Tuning a minibinder against a YkgJ family protein

The target is a YkgJ family cysteine cluster protein from Spirochaetales: METEFYRNGLRFSCVRCSRCCRHEPGYVFLSMDDLKEIARFLGLDISETVDRYCRDVHINGFRRLSLKEKPNFDCIFWENGGCSIYRARPIQCRTYPFWEEYLGDEETWRSLELSCPGVNKGRLYTFEEIEELRRIRREHPPIVL

The starting binder has 89 residues: QNFELSKSLKSELKPLAKKLLDKGLTEDEVEKFAKKVYELVKKHDPKLKNVMLRVKFGGKKYVFLIPFDFKSKTVKVVVDNKSYKVKIN

The predicted pose of the binder on its target:
């Protein structure tokens, strides 16, 4: 098994730039646990949460449940300078930028510096912490529609 | 790996969900439902790890969240904010 390029860890800190929540067309794919937690946080049943805040997305041969966006492409929960469901953020948002898609090679990881000023800055996430974040995403796969 | 739920699989699962809602969400009826869903999904697409069904019944919209694990032979059914865990024999 090859040694991962991040074997000595990677640096990251969220600098609250909000680029991941604003102005970028994008998807926040929900696991079943994400949907349940959002519904509980909002005091709504799951059906109402889906109806009001979620949309079906067809991408690359998959159908997934995503959060809606506002007309300006902000996440539907971006309000008044912050995420209105911050304490119930989906796993996707909580584990960024330590996604398998970005951890496959160092060049891909470094390209995130173009869109996220906190990448390669801030505190050190150890190899073990990064592996735990990867595991959490794998164990909570997106909802299949 | 997780493809969309096929039309044929949906056509089999949705009537089962409606039947369950009609009979009531008792432990016994949910167990029967969960076992049928498990076997149908296993037959149609054993790579699936979960299914979400949206069903209209009695003028109300219901969402079923059904994660399953073919290795541990378990199915969970979440509907109407209630959760049921079923072990498959």
């Amino acid at each position: 098994m090859e040694t991962e390029f991040y074997r000595n860890g990677l640096r990251f800190s969220c600098v609250r730039c909000s680029r991941c929540c604003r102005h970028e067309p994008g998807y926040v794919f929900l696991s079943m646990d994400d949907l349940k937690e959002i519904a509980r946080f909002l005091g709504l049943d799951i059906s109402e949460t889906v109806d009001r805040y979620c949309r079906d997305v067809h991408i690359n041969g998959f159908r997934r449940l995503s959060l809606k966006e506002k007309p300006n492409f902000d996440c539907i929960f971006w309000e008044n300078g912050g995420c209105s469901i911050y304490r119930a953020r989906p796993i996707q948002c909580r584990t960024y930028p330590f996604w398998e898609e970005y951890l496959g090679d160092e060049e891909t990881w470094r390209s995130l510096e173009l869109s996220c000023p906190g990448v390669n800055k801030g505190r050190l996430y150890t190899f073990e912490e990064i592996e735990e974040l990867r595991r959490i995403r794998r164990e909570h796969p997106p909802i299949v529609l | 790996q997780n493809f969309e739920l096929s039309k044929s699989l949906k056509s089999e699962l949705k009537p089962l969900a409606k039947k369950l809602l009609d009979k009531g969400l008792t432990e016994d009826e949910v167990e029967k439902f969960a076992k049928k869903v498990y076997e149908l999904v296993k037959k149609h697409d054993p790579k699936l790890k979960n299914v979400m069904l949206r069903v209209k019944f009695g003028g109300k919209k219901y969402v079923f969240l059904i994660p399953f694990d073919f290795k541990s032979k378990t199915v969970k059914v979440v509907v109407d904010n209630k959760s049921y865990k079923v072990k498959i024999n």

Every structure and binding outcome here is predicted by computation, and none is measured.

Trial 1. Do the binder changes Glu4Phe and Lys76Gln affect binding? Glu4, in a loop, grazes target Arg63 and its surroundings, while Lys76, on strand 3, sits near the similarly charged target Lys36.

Result: They don't appear to; predicted binding holds, and the starting design remains the current lead. Phe4 rests against target Arg63 and Gln76 removes a possible repulsion, but binder Met52 loses its packing with target Leu145.

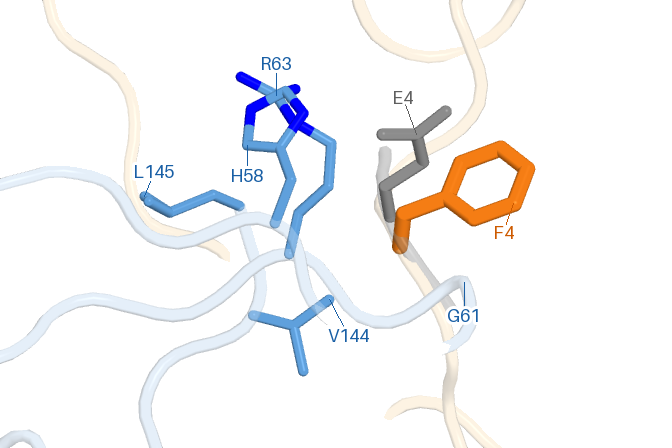
Glu4Phe beside target His58, Gly61, Arg63, Val144 and Leu145, with the old side chain gray, the new one orange and target residues blue. The close-ups each come from a single predicted structure, whose polar contacts are dashed; the text counts only contacts that most of the models share.

Trial 2. Is Leu48Ile with Ile66Gln an upgrade or a downgrade? Loop residue Leu48 leans on target Val144, and Ile66, on strand 2, skims target Met32.

Result: A large predicted downgrade, with no reliable bound arrangement. Altered branching in the loop or a polar residue in the strand could be responsible.

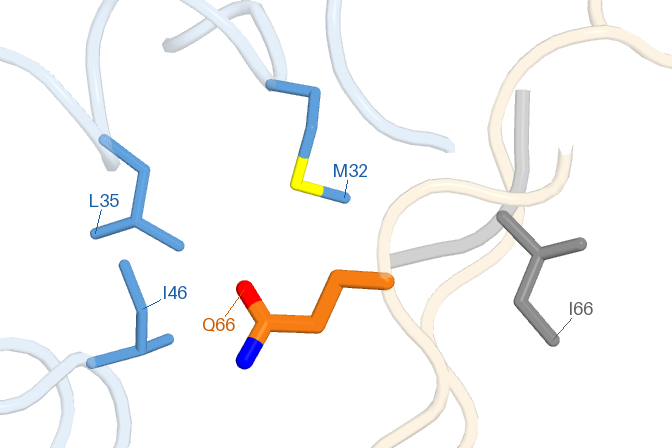
Ile66Gln near target Met32, Leu35 and Ile46.

Trial 3. Are Gln1Asn, Lys49Ala and Met52Gln worth making? Gln1 brushes target Phe62, and Lys49 lies against target Pro141. Met52, on strand 1, nestles among target Leu65, Ile143 and Leu145, hydrogen-bonding backbone to backbone with target Val144.

Result: Probably not; binding is predicted to fall sharply. The binder cannot be placed with confidence, perhaps because glutamine's polar amide suits that hydrophobic patch poorly, though the other changes may contribute.

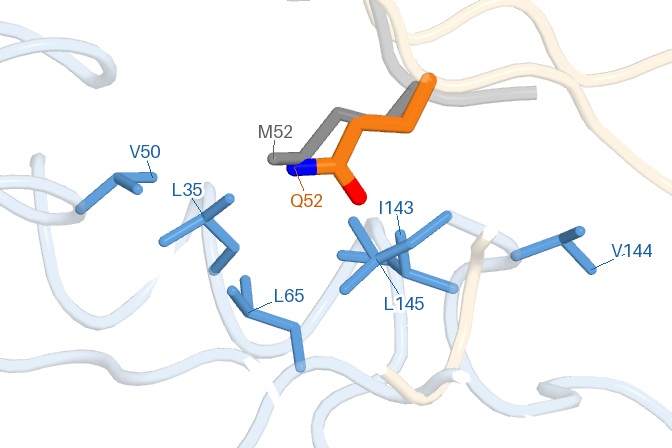
Met52Gln overlaid on the earlier pose, among target Leu65, Ile143, Val144 and Leu145.

Trial 4. Is a variant with Phe3Tyr and Tyr62Glu predicted to bind worse? Loop residue Phe3 packs against target Phe62, and binder Tyr62, on strand 2, just reaches target Ser47.

Result: Yes, predicted binding is worse. Tyr3 trades that packing for a backbone hydrogen bond to target Arg64, and Glu62 has no lasting contact. Target Asp51 switches its salt bridge from binder Lys61 to Arg54, suggesting a less favorable seating.

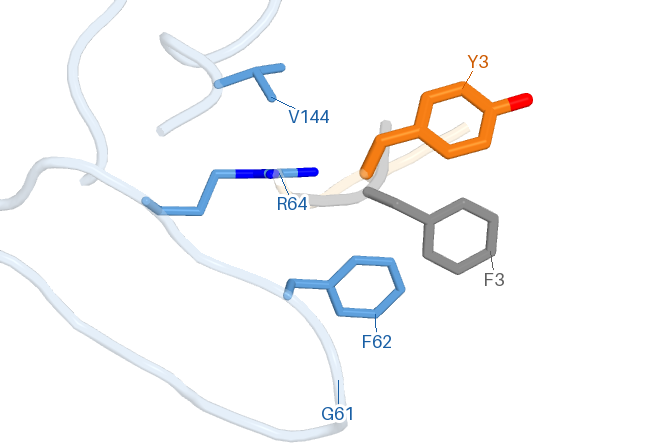
Phe3Tyr with target Gly61, Phe62, Arg64 and Val144.

Trial 5. True or false: Phe3Tyr, Tyr62Phe and Val63Leu together change predicted binding very little? Phe3 meets target Phe62, binder Tyr62 grazes target Ser47, and Val63, on strand 2, sits against target Ile46 and Ser47.

Result: False; predicted binding deteriorates severely, and no convincing complex emerges. The longer leucine may crowd the target helix, but these conservative changes are not tested separately.

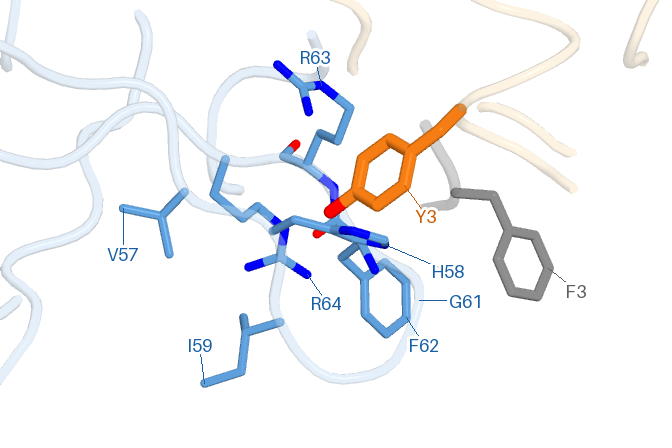
Phe3Tyr overlaid on the earlier pose, near target Gly61, Phe62, Arg63 and Arg64.

Trial 6. How do Phe3Leu and Leu65Ala affect the bound state? Phe3 contacts target Phe62, while binder Leu65, on strand 2, fits among target Met32, Leu35, Lys36 and Ile46.

Result: The modelled bound state is greatly destabilised. Leu3 keeps its contact and adds backbone hydrogen bonds to target Arg63 and Arg64, but Ala65 reaches only target Met32. The likely cost is an underfilled pocket between the target's helices.

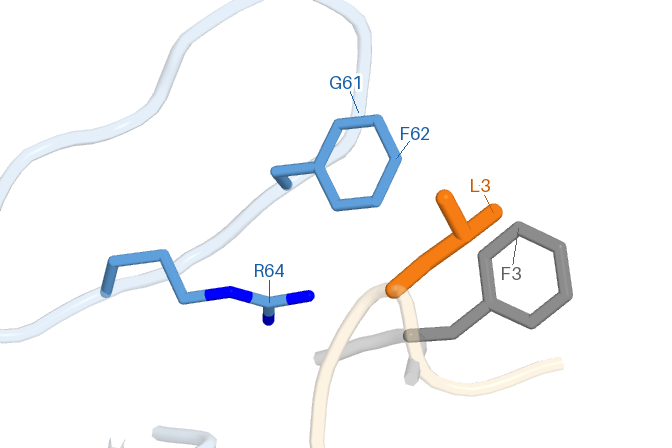
Phe3Leu beside target Gly61, Phe62 and Arg64.

Trial 7. Do Arg54Met and Lys76Asp affect binding? Arg54, on strand 1, forms a salt bridge with target Asp56, and Lys76 lies near target Lys36.

Result: Apparently not; predicted binding is about the same. Met54 lightly touches target Val50 and Leu145, and Asp76 makes no steady contact. The salt bridge seems dispensable, unless removing the repulsion at position 76 offsets its loss.

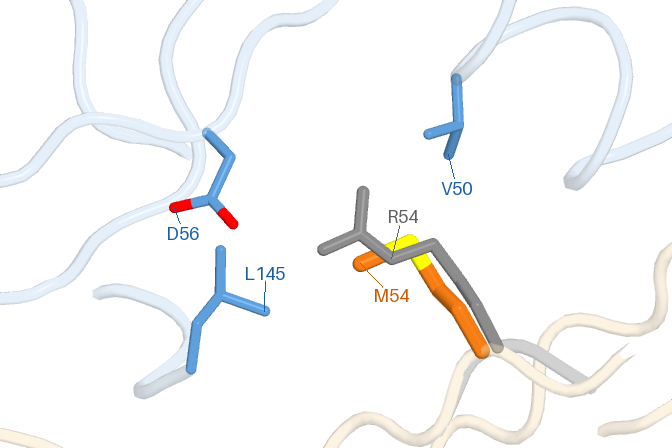
Arg54Met with target Val50, Asp56 and Leu145.

Trial 8. Is Leu5Phe with Leu65Val an upgrade or a downgrade? Loop residue Leu5 brushes target Val144 and Leu145, and binder Leu65 fills the pocket between the target's helices.

Result: A steep downgrade in predicted binding. Phe5 has no stable contact, and Val65 retains only target Met32. Valine, like alanine, is probably too short for the pocket, although Phe5 may share the blame.

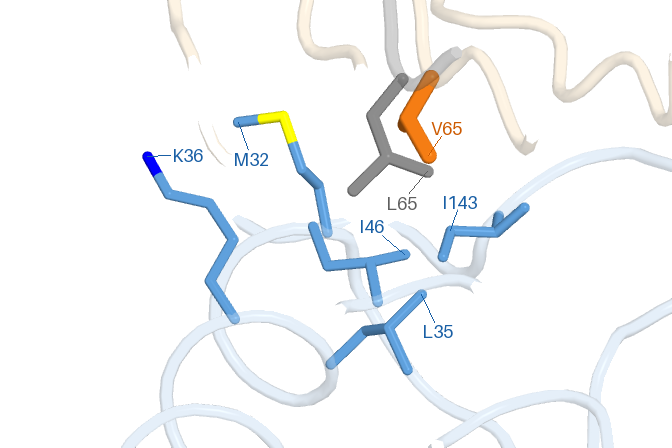
Leu65Val amid target Met32, Leu35, Lys36, Ile46 and Ile143.

Trial 9. Is it worth combining Gln1Thr, Arg54Lys and Leu65Arg? Gln1 skims target Phe62, Arg54 pairs with target Asp56, and binder Leu65 reaches in to target Leu35 and Ile46.

Result: Probably not; a large loss of binding is predicted, with no dependable placement. Burying arginine's charge in a mostly hydrophobic pocket is the most plausible cause.

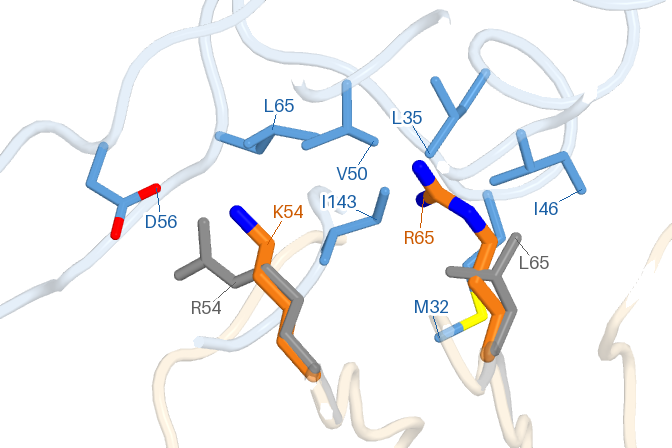
Leu65Arg and Arg54Lys overlaid on the earlier pose, with target Met32, Leu35, Ile46 and Asp56.

Trial 10. Is a variant with Leu48His, Asn50Tyr and Met52Lys expected to bind worse? Leu48 and Met52 lie along the target's C-terminal tail. Asn50, on strand 1, touches target Met32, Ile143 and Val144 and hydrogen-bonds to the backbone of target Pro142 and Val144.

Result: Yes, computed binding is far worse, and the binder's position becomes uncertain. Tyrosine probably cannot reproduce asparagine's hydrogen bonds, and lysine brings charge to a greasy patch, but no single cause is isolated.

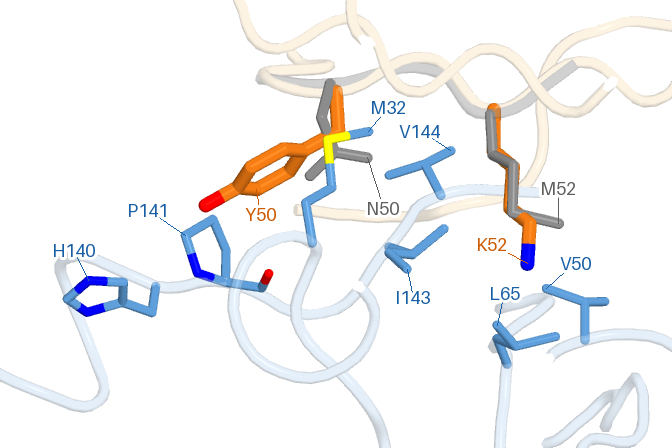
Asn50Tyr and Met52Lys overlaid on the earlier pose, near target Met32, Leu65, Ile143 and Val144.

Trial 11. True or false: Pro67Glu and Asn81Asp change modelled binding very little? Pro67, on strand 2, rests on target Met32, and loop residue Asn81 on target Asp45.

Result: False; predicted binding improves, and this becomes the current lead. Both contacts persist, and Asp81 adds a hydrogen bond to the backbone of target Ile46 despite the like charge of target Asp45. That bond may help, as may relieving a strand of proline.

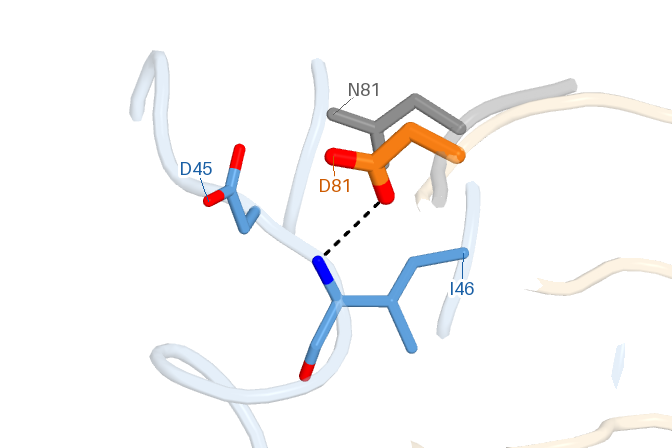
Asn81Asp beside target Asp45 and Ile46.

Trial 12. What do Glu4Ala, Lys10Leu and Leu65Glu do to the bound state? Glu4 now lies against target Arg63, with the positive Lys10 of binder helix 1 nearby. Binder Leu65 still occupies its pocket.

Result: The computed bound state is strongly destabilised, leaving no trustworthy arrangement. A negative charge at position 65 seems as unwelcome as a positive one, allowing for the accompanying changes.

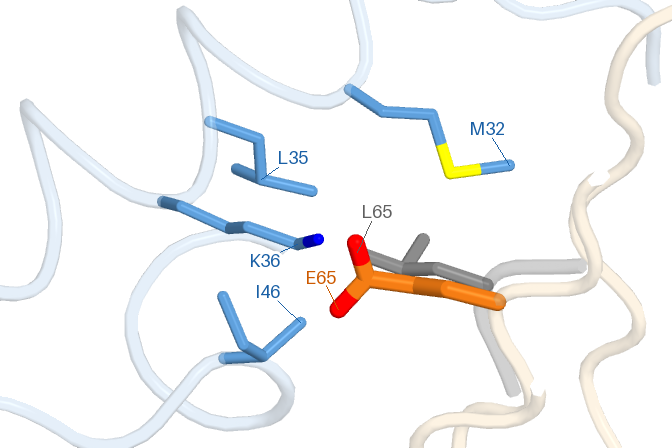
Leu65Glu among target Met32, Leu35, Lys36 and Ile46.

Trial 13. Do Leu5Ile, Phe57His and Ser83Glu affect binding? Leu5 grazes target Val144 and Leu145, while Phe57, on strand 1, and Ser83, on strand 4, have no regular target contact.

Result: They seem to; predicted binding improves, and all three join the current lead. Ile5 still only grazes the tail and His57 stays out of contact, but Glu83 forms a salt bridge with target Lys36. That pairing is a plausible explanation, though it is not tested alone.

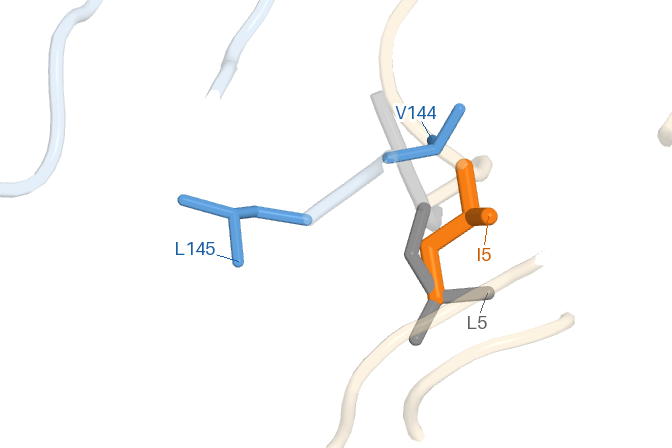
Leu5Ile next to target Val144 and Leu145.

Trial 14. Is Phe3Ser with Ser11Lys an upgrade or a downgrade? Phe3 rests against target Phe62, and Ser11, in helix 1, has no steady partner on the target.

Result: Neither; the prediction is a sideways move. Ser3 still touches target Phe62 and adds a backbone hydrogen bond to target Arg64, while Lys11 finds no partner. Position 3 apparently needs no aromatic ring.

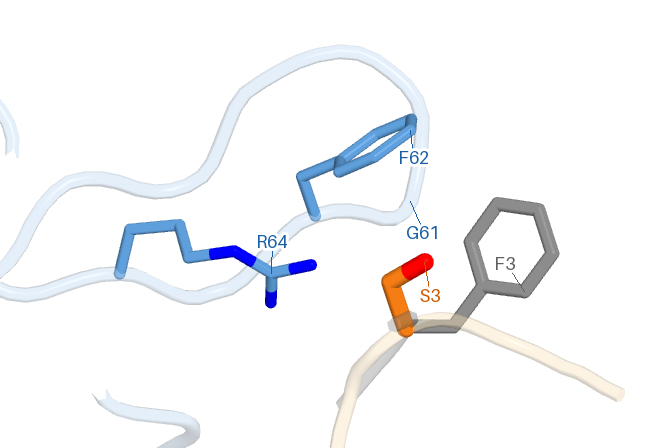
Phe3Ser with target Gly61, Phe62 and Arg64.

Trial 15. Are Met52Trp and Arg54Tyr worth making? Met52 sits among target Val50, Leu65, Ile143 and Leu145, and Arg54 bridges to target Asp56.

Result: Probably not; binding is expected to drop steeply, and no credible complex forms. Since Arg54 could be replaced in trial 7, suspicion falls on rigid, bulky tryptophan in a space that suits flexible methionine, though tyrosine may also crowd it.

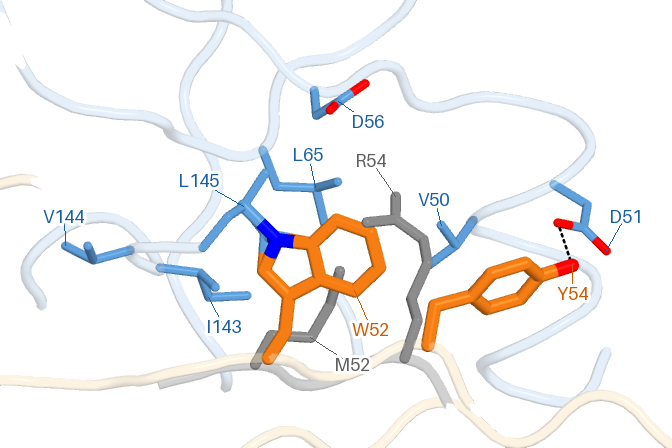
Met52Trp and Arg54Tyr near target Val50, Asp56, Leu65, Ile143 and Leu145.

Trial 16. Is a variant with Lys61Arg and Glu67Asp predicted to bind worse? Lys61, on strand 2, makes a salt bridge with target Asp51 and a backbone hydrogen bond to target Ser47. Glu67 leans on target Met32.

Result: No, expected binding is about equal, so the current lead stands. Each replacement keeps its predecessor's charge and contacts, which probably explains the tolerance.

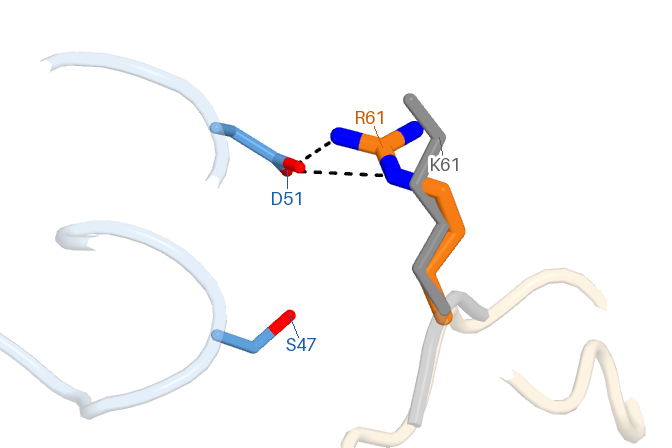
Lys61Arg beside target Ser47 and Asp51.

Trial 17. True or false: Asn50Asp and Ile66Glu change computed binding very little? Asn50 touches target Met32 and hydrogen-bonds to the backbone of target Pro142 and Val144. Ile66 skims target Met32.

Result: False; predicted binding deteriorates greatly. Glu66 packs against target Met32 and pairs with target Lys36, but Asp50 has only a backbone-to-backbone bond with target Val144, and binder Lys61 loses its hold on target Ser47 and Asp51. Aspartate's side chain cannot donate hydrogen bonds as asparagine's does, which may loosen the tail.

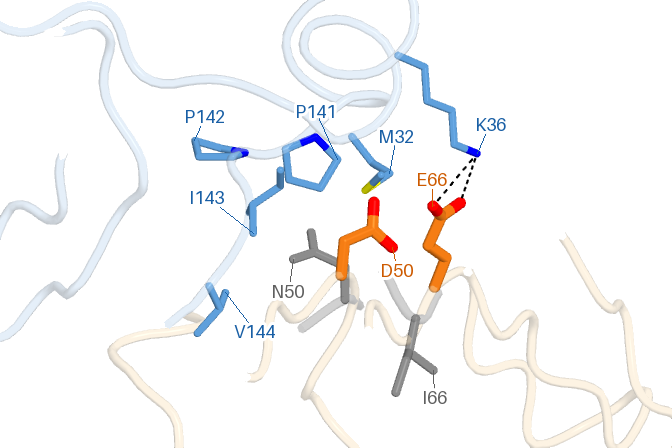
Asn50Asp and Ile66Glu with target Met32, Lys36, Pro142 and Val144.

Trial 18. How do Ile66Leu and Val78Thr affect the bound state? Ile66 brushes target Met32, and Val78, on strand 3, just reaches target Lys36 and Ile46.

Result: The modelled bound state is stabilised, making this the current lead. Both new residues remain peripheral, so their own contacts do not explain it. The sheet may settle differently: binder Leu65 packs against target Lys36, and binder Glu67 gains a salt bridge to that lysine, although it also nears the negative target Asp33.

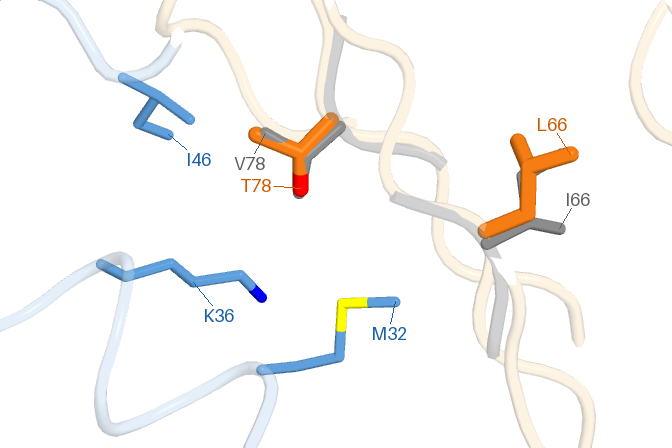
Val78Thr and Ile66Leu near target Met32, Lys36 and Ile46.

Trial 19. Do Asn2Ser and Phe3Arg affect binding? In the binder's opening loop, Asn2 grazes target Phe62 and Arg64, and Phe3 now makes a backbone hydrogen bond to target Arg64.

Result: They don't appear to; predicted binding is similar, and neither is kept. Ser2 bonds to target Arg64, while Arg3 adds packing with target Gly61 and Phe62 and hydrogen bonds to the backbone of target Asn60 and Arg63. Extra contacts here seem to add little.

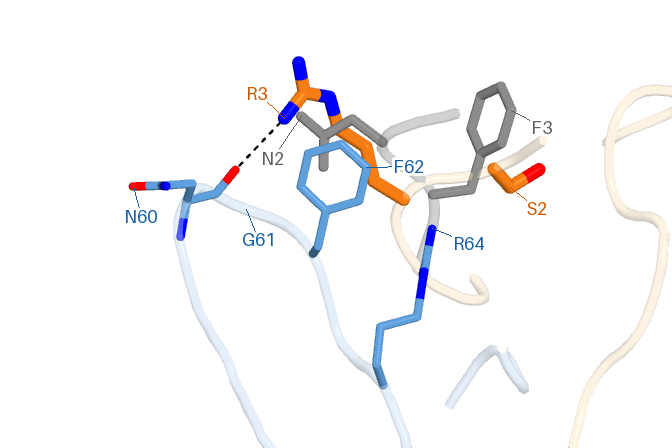
Phe3Arg and Asn2Ser with target Asn60, Gly61, Phe62 and Arg64.

The best design overall comes from trial 18 and is predicted to bind far better than the start, with a confidently modelled interface. It carries Leu5Ile, Phe57His, Ile66Leu, Pro67Glu, Val78Thr, Asn81Asp and Ser83Glu.

Its sequence is: QNFEISKSLKSELKPLAKKLLDKGLTEDEVEKFAKKVYELVKKHDPKLKNVMLRVKHGGKKYVFLLEFDFKSKTVKVTVDDKEYKVKIN

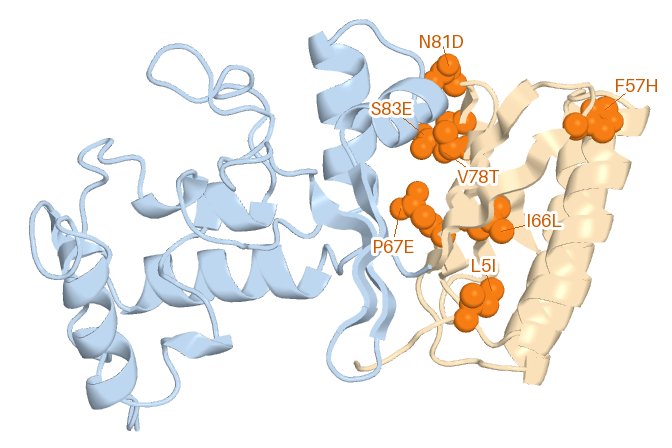
The whole final complex, with the target pale blue, the binder pale orange and side chains that differ from the start as orange spheres.

The predictions favor a binder that keeps Leu65 in the pocket of target Met32, Leu35, Lys36 and Ile46, with flexible, hydrophobic Met52 and the amide of Asn50 holding the target's tail. Every variant altering these positions is predicted to fare far worse, though always alongside other changes. That argues against short or charged residues at 65, polar or bulky ones at 52, and acidic or aromatic ones at 50.

Around this core, the predictions favor acidic binder residues at 67 and 83 near target Lys36, aspartate at 81 by the backbone of target Ile46, and a positive residue at 61 facing target Asp51. Binder position 66 looks best kept hydrophobic, and Leu48 and Val63 are safest left alone. Position 3 tolerates varied side chains, but added contacts there bring no predicted gain.